Biochemist: The target is a type II toxin-antitoxin system RelE/ParE family toxin from Chloroflexota.

Target sequence: MTPVYRLRYDREFWRQLERLPGDIRNLARQKIRALADQPRPAQAKELDEHPGYFRLWLPRDYRLIWQVSDEERIVDLFYVGQKLPDLYERLGLGRKRE

Starting minibinder: MELYRRFPPLYRRNRRHIRALASALRAGSRRRLRRALRALRAERDDDSALIVFIFAVKVVREERELRAQ

Predicted starting complex, target first:
């Protein structure tokens, strides 16, 4: 069976995925793969303030966020990881360590 | 080049926050970034704030990559 939607992601998303703990990464990959056939799984929440954006919880407060374009038949993988403070620190914002 | 072509509704709905965050990120100012994040989180729930912040980071990173070429 051919996928209905094409998955799209940038280099930053790929790095976020690779940095996940192994069990979380494997589960995330499993959920991501399923989005090609079902871009709006029952466990996902569409964000009230961002139509077309969906969030799925992963264990230990990780989350997967993507955007669905029915017109283009694309699932844009936007983010996978934890809360804003963790992202802020991982990006090295506000500190010039080299 | 602007990411609004990929995510137009996100940009239009959050333009003020994205501009404030991107400005702080360009300046490398931790103080301004915290102020912008605080203002954003006062108006958006955690999921929305995260999306808006990530978009601002992508905008700035894309700008830097284009200028480095």
């Amino acid at each position: 069976m051919t996928p209905v939607y094409r998955l799209r992601y940038d280099r930053e998303f790929w790095r976020q995925l690779e940095r996940l703990p192994g069990d979380i990464r494997n589960l995330a990959r499993q959920k991501i793969r399923a989005l090609a056939d079902q871009p709006r799984p029952a466990q996902a929440k569409e964000l009230d303030e961002h139509p077309g954006y969906f969030r799925l919880w992963l264990p230990r407060d990780y989350r997967l966020i993507w955007q669905v374009s029915d017109e283009e038949r694309i699932v844009d993988l936007f983010y996978v990881g934890q809360k804003l403070p963790d992202l802020y620190e991982r990006l090295g914002l506000g500190r010039k360590r080299e | 080049m602007e990411l609004y072509r990929r995510f137009p509704p996100l940009y239009r709905r959050n333009r003020r926050h994205i501009r404030a965050l991107a400005s702080a990120l360009r300046a490398g100012s931790r103080r301004r970034l915290r102020r912008a994040l605080r203002a954003l989180r006062a108006e958006r729930d955690d999921d929305s704030a995260l999306i808006v912040f990530i978009f601002a980071v992508k905008v700035v990173r894309e700008e830097r990559e284009l200028r480095a070429q």

Structural biologist: Every structure and every shift in binding here is computed, not measured.

Biochemist: The first round pairs F7L with D47A. Binder Phe7 rests on target Asp76 and Phe78, while binder Asp47 touches target Leu47 and forms salt bridges with Arg55 and Arg63. Do these mutations undermine our reference, the starting design?

Structural biologist: Yes, predicted binding worsens. No reliable pose emerges, so the new contacts are unknown. Alanine cannot form those salt bridges, a plausible cost, but either mutation could be responsible.

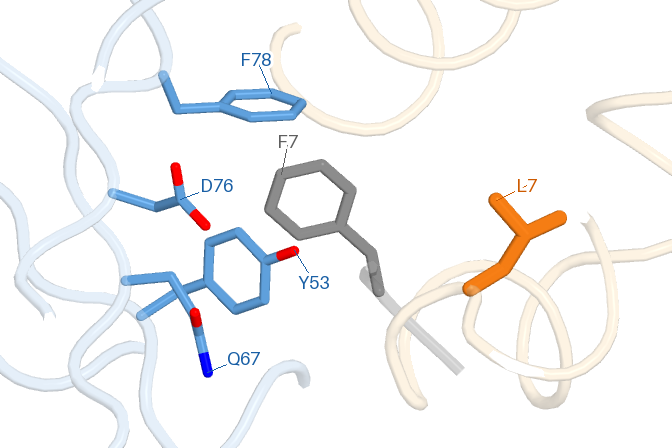
F7L laid onto the earlier pose, with the old side chain gray, the new one orange, and target Tyr53, Gln67, Asp76 and Phe78 blue. Dashes in these pictures mark polar contacts in a single prediction; the text counts only contacts that most of the models share.

Biochemist: Is the binder improved by R30M with D47E? Its Arg30 has no steady partner, and its Asp47 pairs with those target arginines.

Structural biologist: It appears not; the prediction hardly moves. Met30 reaches target Leu87 and Leu91, while Glu47 keeps the bridge to target Arg55 but loses Arg63. The gain and loss may cancel.

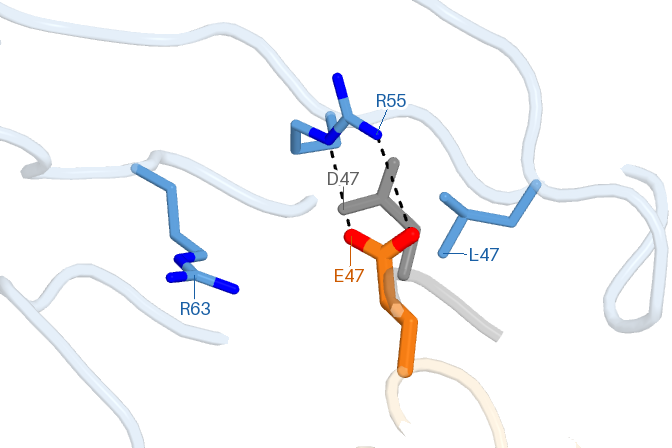
D47E beside target Leu47, Arg55 and Arg63.

Biochemist: Binder Leu10 lies against target Tyr53 and Phe78, and binder Ile51 against target Leu47, Ile65 and Phe78. Does L10F with I51V loosen the hold?

Structural biologist: No, the modelled hold is about the same. Phe10 trades target Phe78 for His50, and Val51 trades target Leu47 for His50 and Tyr53. This round alone cannot separate their effects.

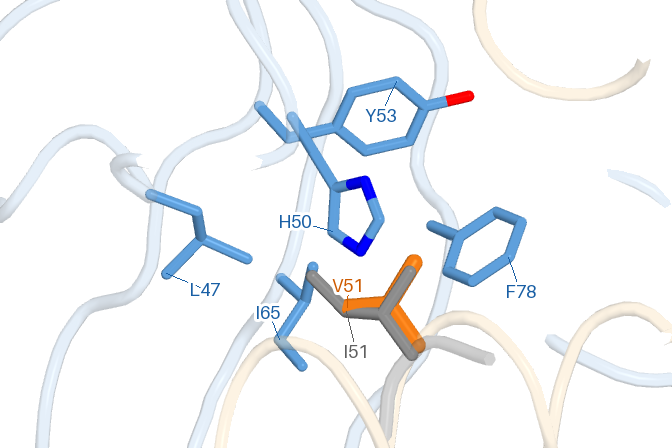
I51V among target Leu47, His50, Tyr53, Ile65 and Phe78.

Biochemist: Binder Leu33 has no steady contact, while Ile51 occupies that hydrophobic patch. Give me a call on L33F with I51Q: keep, cut, or indifferent?

Structural biologist: Cut; computed binding worsens. The variant cannot be placed with confidence, but a polar amide probably suits those greasy neighbors poorly. L33F may also contribute.

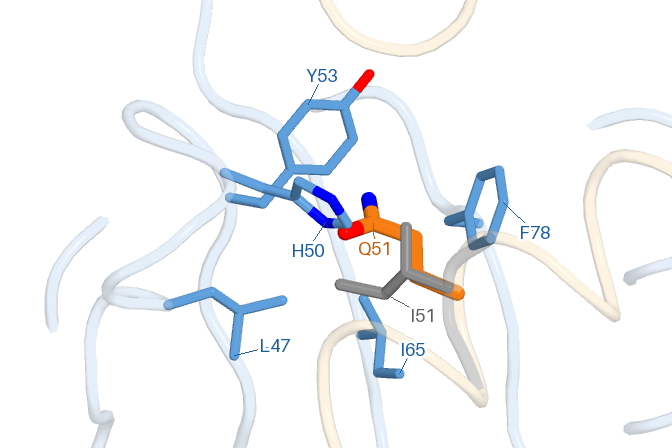
I51Q with target Leu47, Ile65 and Phe78.

Biochemist: Binder Arg6 forms a salt bridge with target Asp76, close to the like charge of target Arg8. Does R6K undermine the reference?

Structural biologist: No, it keeps pace in the prediction. Lys6 stays near target Arg8 and loses the bridge, which suggests that this pairing is dispensable.

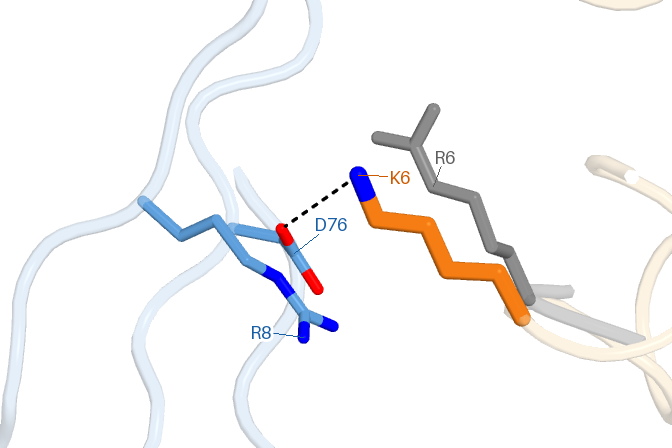
R6K near target Arg8 and Asp76.

Biochemist: Is the binder improved by R41F? Its Arg41, in the third helix, makes no lasting contact.

Structural biologist: It appears not; expected binding is level. Phe41 meets target Leu84 and Tyr88, but binder Phe7 and Leu10 slip off target Phe78, perhaps offsetting the gain.

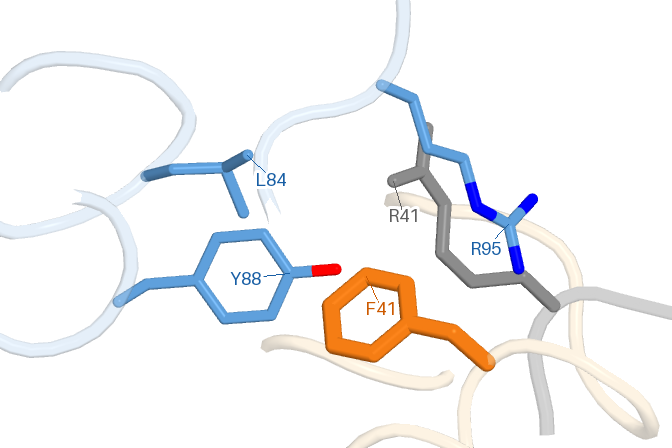
R41F with target Leu84, Tyr88 and Arg95.

Biochemist: Back to binder Phe7, the loop residue on target Asp76 and Phe78. Does F7Y reduce the hold?

Structural biologist: No, the predicted hold is unaffected. Tyr7 hydrogen-bonds to target Asp76 and touches Gln67 but leaves Phe78, apparently an even exchange.

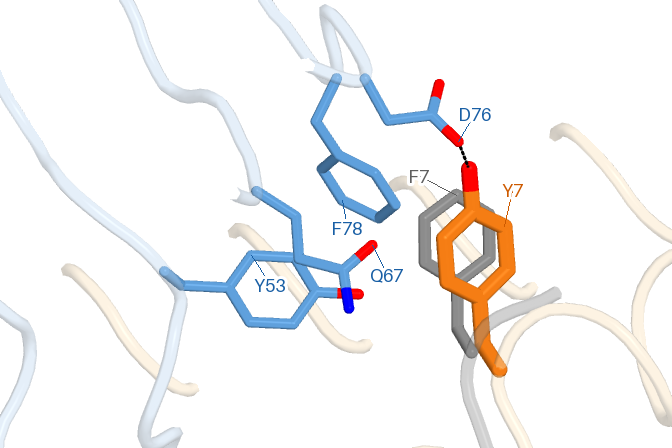
F7Y beside target Tyr53, Gln67, Asp76 and Phe78.

Biochemist: Binder Leu33 lacks a steady partner, and binder Arg61 pairs with target Glu12 near Arg15. Keep, cut, or indifferent on L33P with R61E?

Structural biologist: Indifferent; computed binding is flat. Glu61 faces a like charge in target Glu12, while Pro33 touches target Leu93 and binder Arg34 and Leu37 meet target Tyr88. Added packing may compensate for the lost bridge.

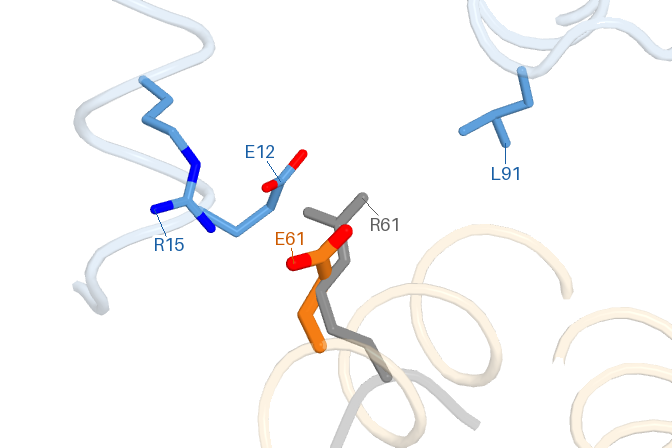
R61E with target Glu12, Arg15 and Leu91.

Biochemist: Binder Leu25, in the second helix, has no regular contact with the target. Does L25F undermine anything?

Structural biologist: No, it is predicted to keep pace. The larger ring reaches target Leu87, but that contact seems to add little.

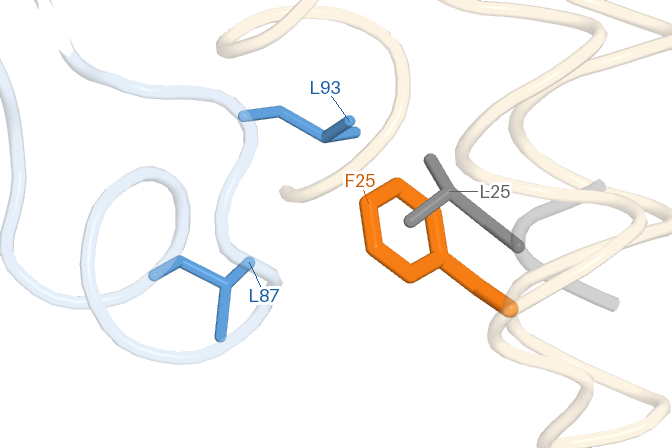
L25F near target Leu87 and Leu93.

Biochemist: Is the binder improved by I51D with V52I? Its Ile51 sits on target Leu47, Ile65 and Phe78, and its Val52 only grazes target His50.

Structural biologist: It appears not; predicted binding is far worse, with no dependable pose to inspect. Burying a carboxylate among hydrophobic side chains is costly, so I suspect Asp51 more than the conservative V52I, though neither is isolated.

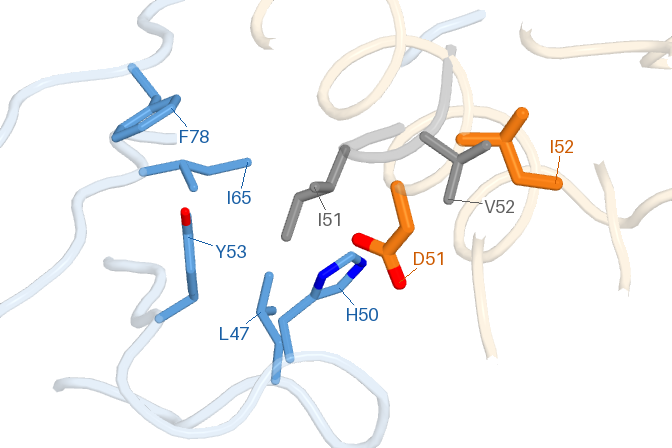
I51D and V52I with target Leu47, His50, Tyr53, Ile65 and Phe78.

Biochemist: Binder Leu37 just brushes target Tyr88, and binder Ala49 has no steady contact. Does L37W with A49M weaken the hold?

Structural biologist: No, the modelled hold is much the same. Trp37 settles against target Tyr88 and Met49 finds no partner. Extra bulk here seems to buy little.

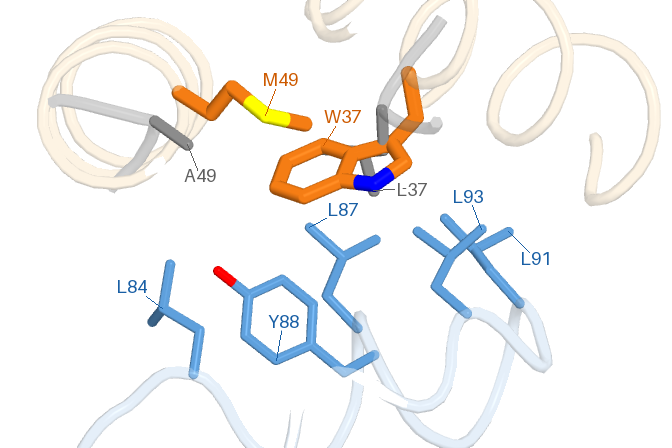
L37W and A49M with target Leu84, Leu87, Tyr88, Leu91 and Leu93.

Biochemist: The reference is still the starting design, with its Ile51 on target Leu47, Ile65 and Phe78. What is your call on I51V alone?

Structural biologist: Keep; predicted binding improves, and this becomes the reference. Val51 retains target Ile65 and Phe78 and exchanges Leu47 for His50 and Tyr53. A smaller side chain that is still hydrophobic may seat the fourth helix better. That suggests L10F masked the benefit earlier.

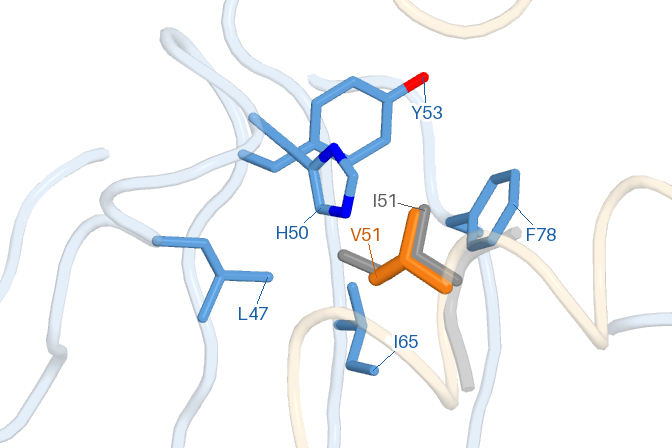
I51V against target Leu47, His50, Tyr53, Ile65 and Phe78.

Biochemist: Binder Phe7 now touches target Tyr53, Asp76 and Phe78, and binder Ile54 touches target Phe78, Tyr79 and Leu87. Does F7Y with I54K undermine the reference?

Structural biologist: Yes, severely in the prediction, and no trustworthy pose remains. F7Y alone is neutral in the starting design, so the likelier cause is lysine bringing a charge onto a hydrophobic surface.

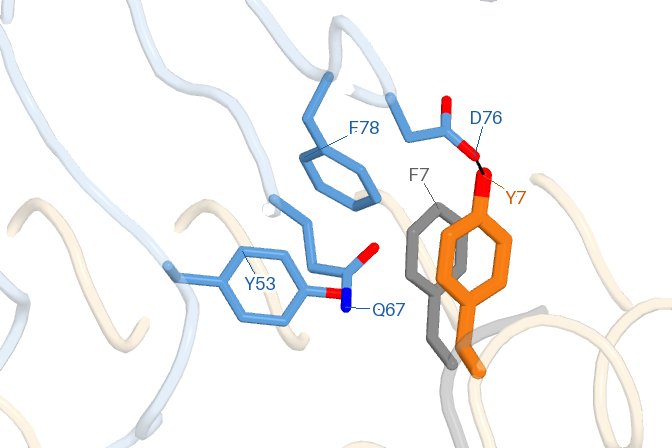
F7Y with target Tyr53, Gln67, Asp76 and Phe78.

Biochemist: Is the binder improved by R44Y? Its loop residue Arg44 leans on target Glu49 and forms a salt bridge with it.

Structural biologist: It appears so; computed binding strengthens, and Tyr44 joins the reference. It lies against target Glu49 and His50, while binder Asp47 gains a hydrogen bond to target Trp57. A flat ring covering this target loop may be worth more than a flexible salt bridge.

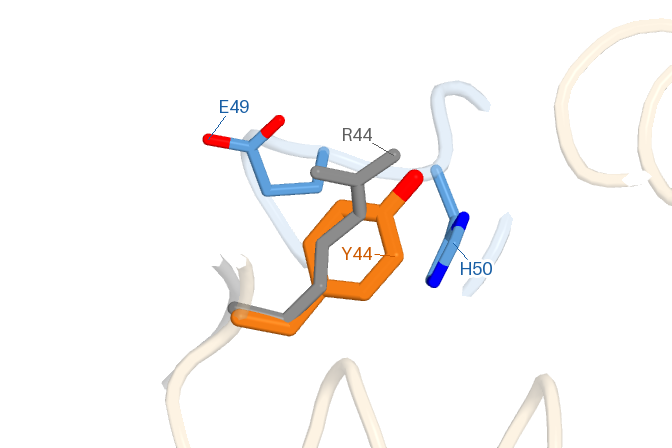
R44Y beside target Glu49 and His50.

Biochemist: Binder Phe7 still contacts target Tyr53, Asp76 and Phe78, while binder Pro9 has no steady partner. Does F7H with P9E reduce the hold?

Structural biologist: No, the predicted hold becomes firmer, and both carry forward. His7 hydrogen-bonds to target Tyr53 and stays on Phe78, although binder Arg6 loses its bridges to target Asp10 and Asp76. A compact polar ring may suit this spot. Glu9 makes no steady contact, but could help through overall charge or by stabilizing the start of its helix.

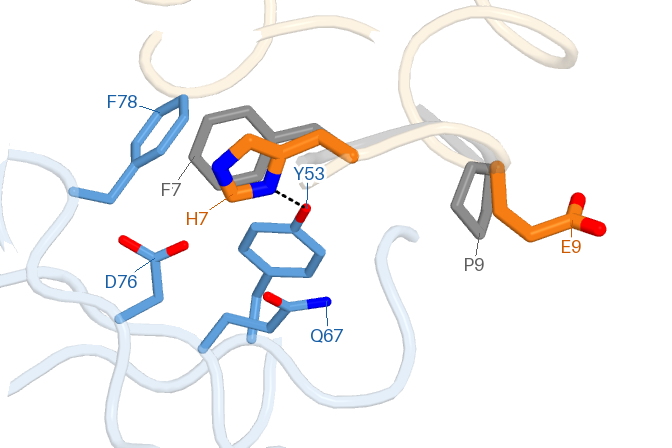
F7H and P9E with target Tyr53, Gln67, Asp76 and Phe78.

Biochemist: Binder Leu37 now rests on target Tyr88, and binder Leu50 on target Ile65, Tyr79 and Leu84. Keep, cut, or indifferent on L37I with L50F?

Structural biologist: Cut; expected binding worsens. Ile37 shifts from target Tyr88 to Leu93, and Phe50 gains target Arg63 but leaves Leu84, as does binder Arg41. The leucines probably fit this target helix better, though I cannot say which matters more.

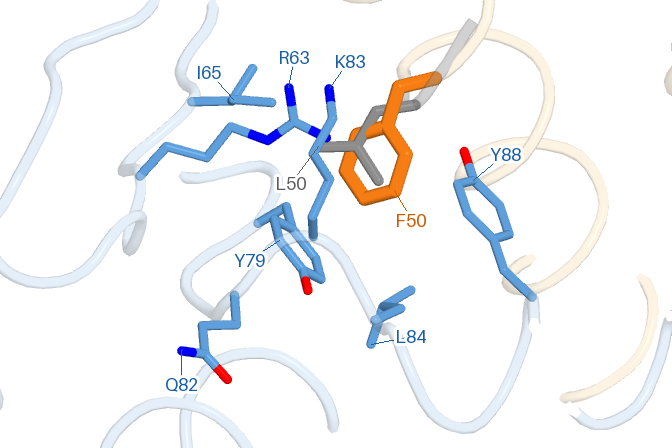
L50F among target Arg63, Ile65, Tyr79, Leu84 and Tyr88.

Biochemist: Binder His7 engages target Tyr53 and Phe78, and binder Asp46 touches target Pro85. Does H7W with D46F undermine the reference?

Structural biologist: Yes, modelled binding falls sharply. Trp7 hydrogen-bonds to target Asp76 instead of Tyr53, and Phe46 moves onto target Lys83, Leu84 and Tyr88. Binder Arg30 and Leu33 lose target Leu93. The bulky rings may shift the binder, but the contacts do not readily explain so large a drop.

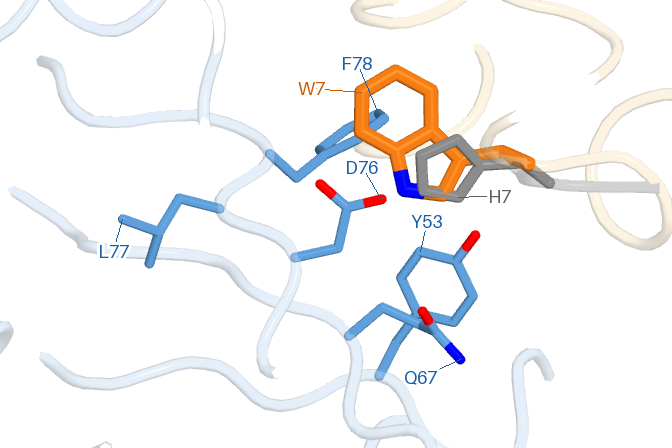
H7W beside target Tyr53, Gln67, Asp76 and Phe78.

Biochemist: Is the binder improved by L10F alone? Its Leu10 now nestles against target His50, Tyr53 and Phe78.

Structural biologist: It appears not; predicted binding is far worse. Phe10 loses target Phe78, and binder His7 no longer packs against target Tyr53 or Phe78. The larger ring probably crowds this corner, consistent with its apparently cancelling the benefit of I51V earlier.

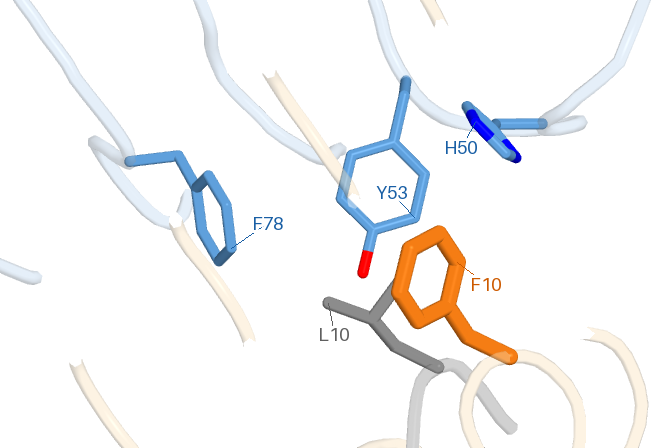
L10F against target His50, Tyr53 and Phe78.

Biochemist: Neither Leu3 nor Asp45 of the binder has a steady target contact. Does L3I with D45P loosen the hold?

Structural biologist: No, the computed hold tightens, and both are kept. Pro45 meets target Glu49, binder Ser48 gains a hydrogen bond to that glutamate, and Ile3 skims target Phe78. Proline may stiffen the loop leading into the fourth helix, though the credit belongs to the pair.

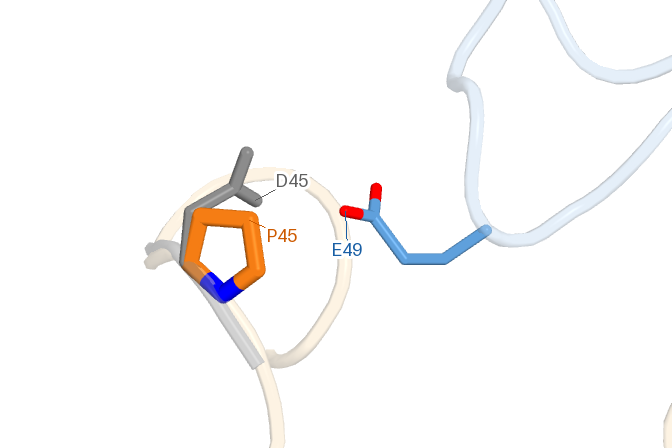
D45P beside target Glu49.

Biochemist: Which design ranks best overall?

Structural biologist: The one carrying L3I, F7H, P9E, R44Y, D45P and I51V. It is predicted to bind far better than the start, with a confidently modelled interface.

Its sequence: MEIYRRHPELYRRNRRHIRALASALRAGSRRRLRRALRALRAEYPDDSALVVFIFAVKVVREERELRAQ

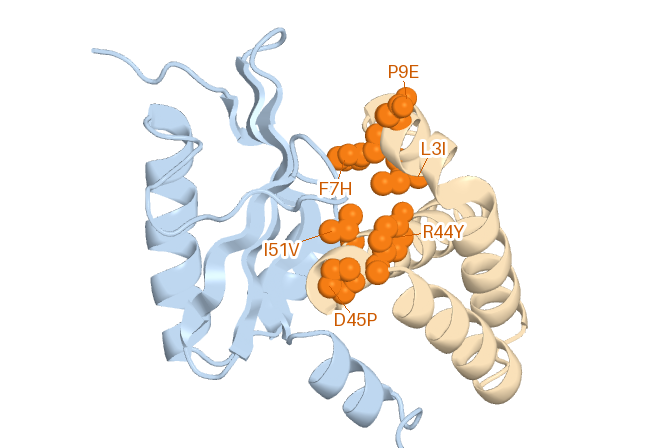
The whole final complex, with the target pale blue, the binder pale orange and the side chains that differ from the start as orange spheres.

Biochemist: So what does this target want from a binder?

Structural biologist: The predictions favor modestly sized hydrophobic side chains over the target's strands. Binder Leu50, Val51 and Ile54 together cover target Ile65, Phe78 and Tyr79, while binder Leu10 and the small polar ring of His7 meet target Tyr53 and Phe78. Alongside, binder Leu37 and Phe53 cover target Leu87, Tyr88 and Leu91.

Around that core, the favored design has complementary charges: binder Asp47 with target Arg55 and Arg63, binder Lys58 with target Asp10, and binder Arg61 with target Glu12, though that last pairing seems negotiable. At the target's Glu49 and His50 loop, the predictions favor tyrosine at binder position 44, and possibly proline at 45.

They disfavor phenylalanine at binder position 10. From paired mutations, and so less certainly, they also argue against polar or charged residues at 51 and 54, removing the acid at 47, and bulkier rings at 7, 46 and 50. Extra contacts at the edges, from positions 25, 37 or 41, bring no predicted gain by themselves.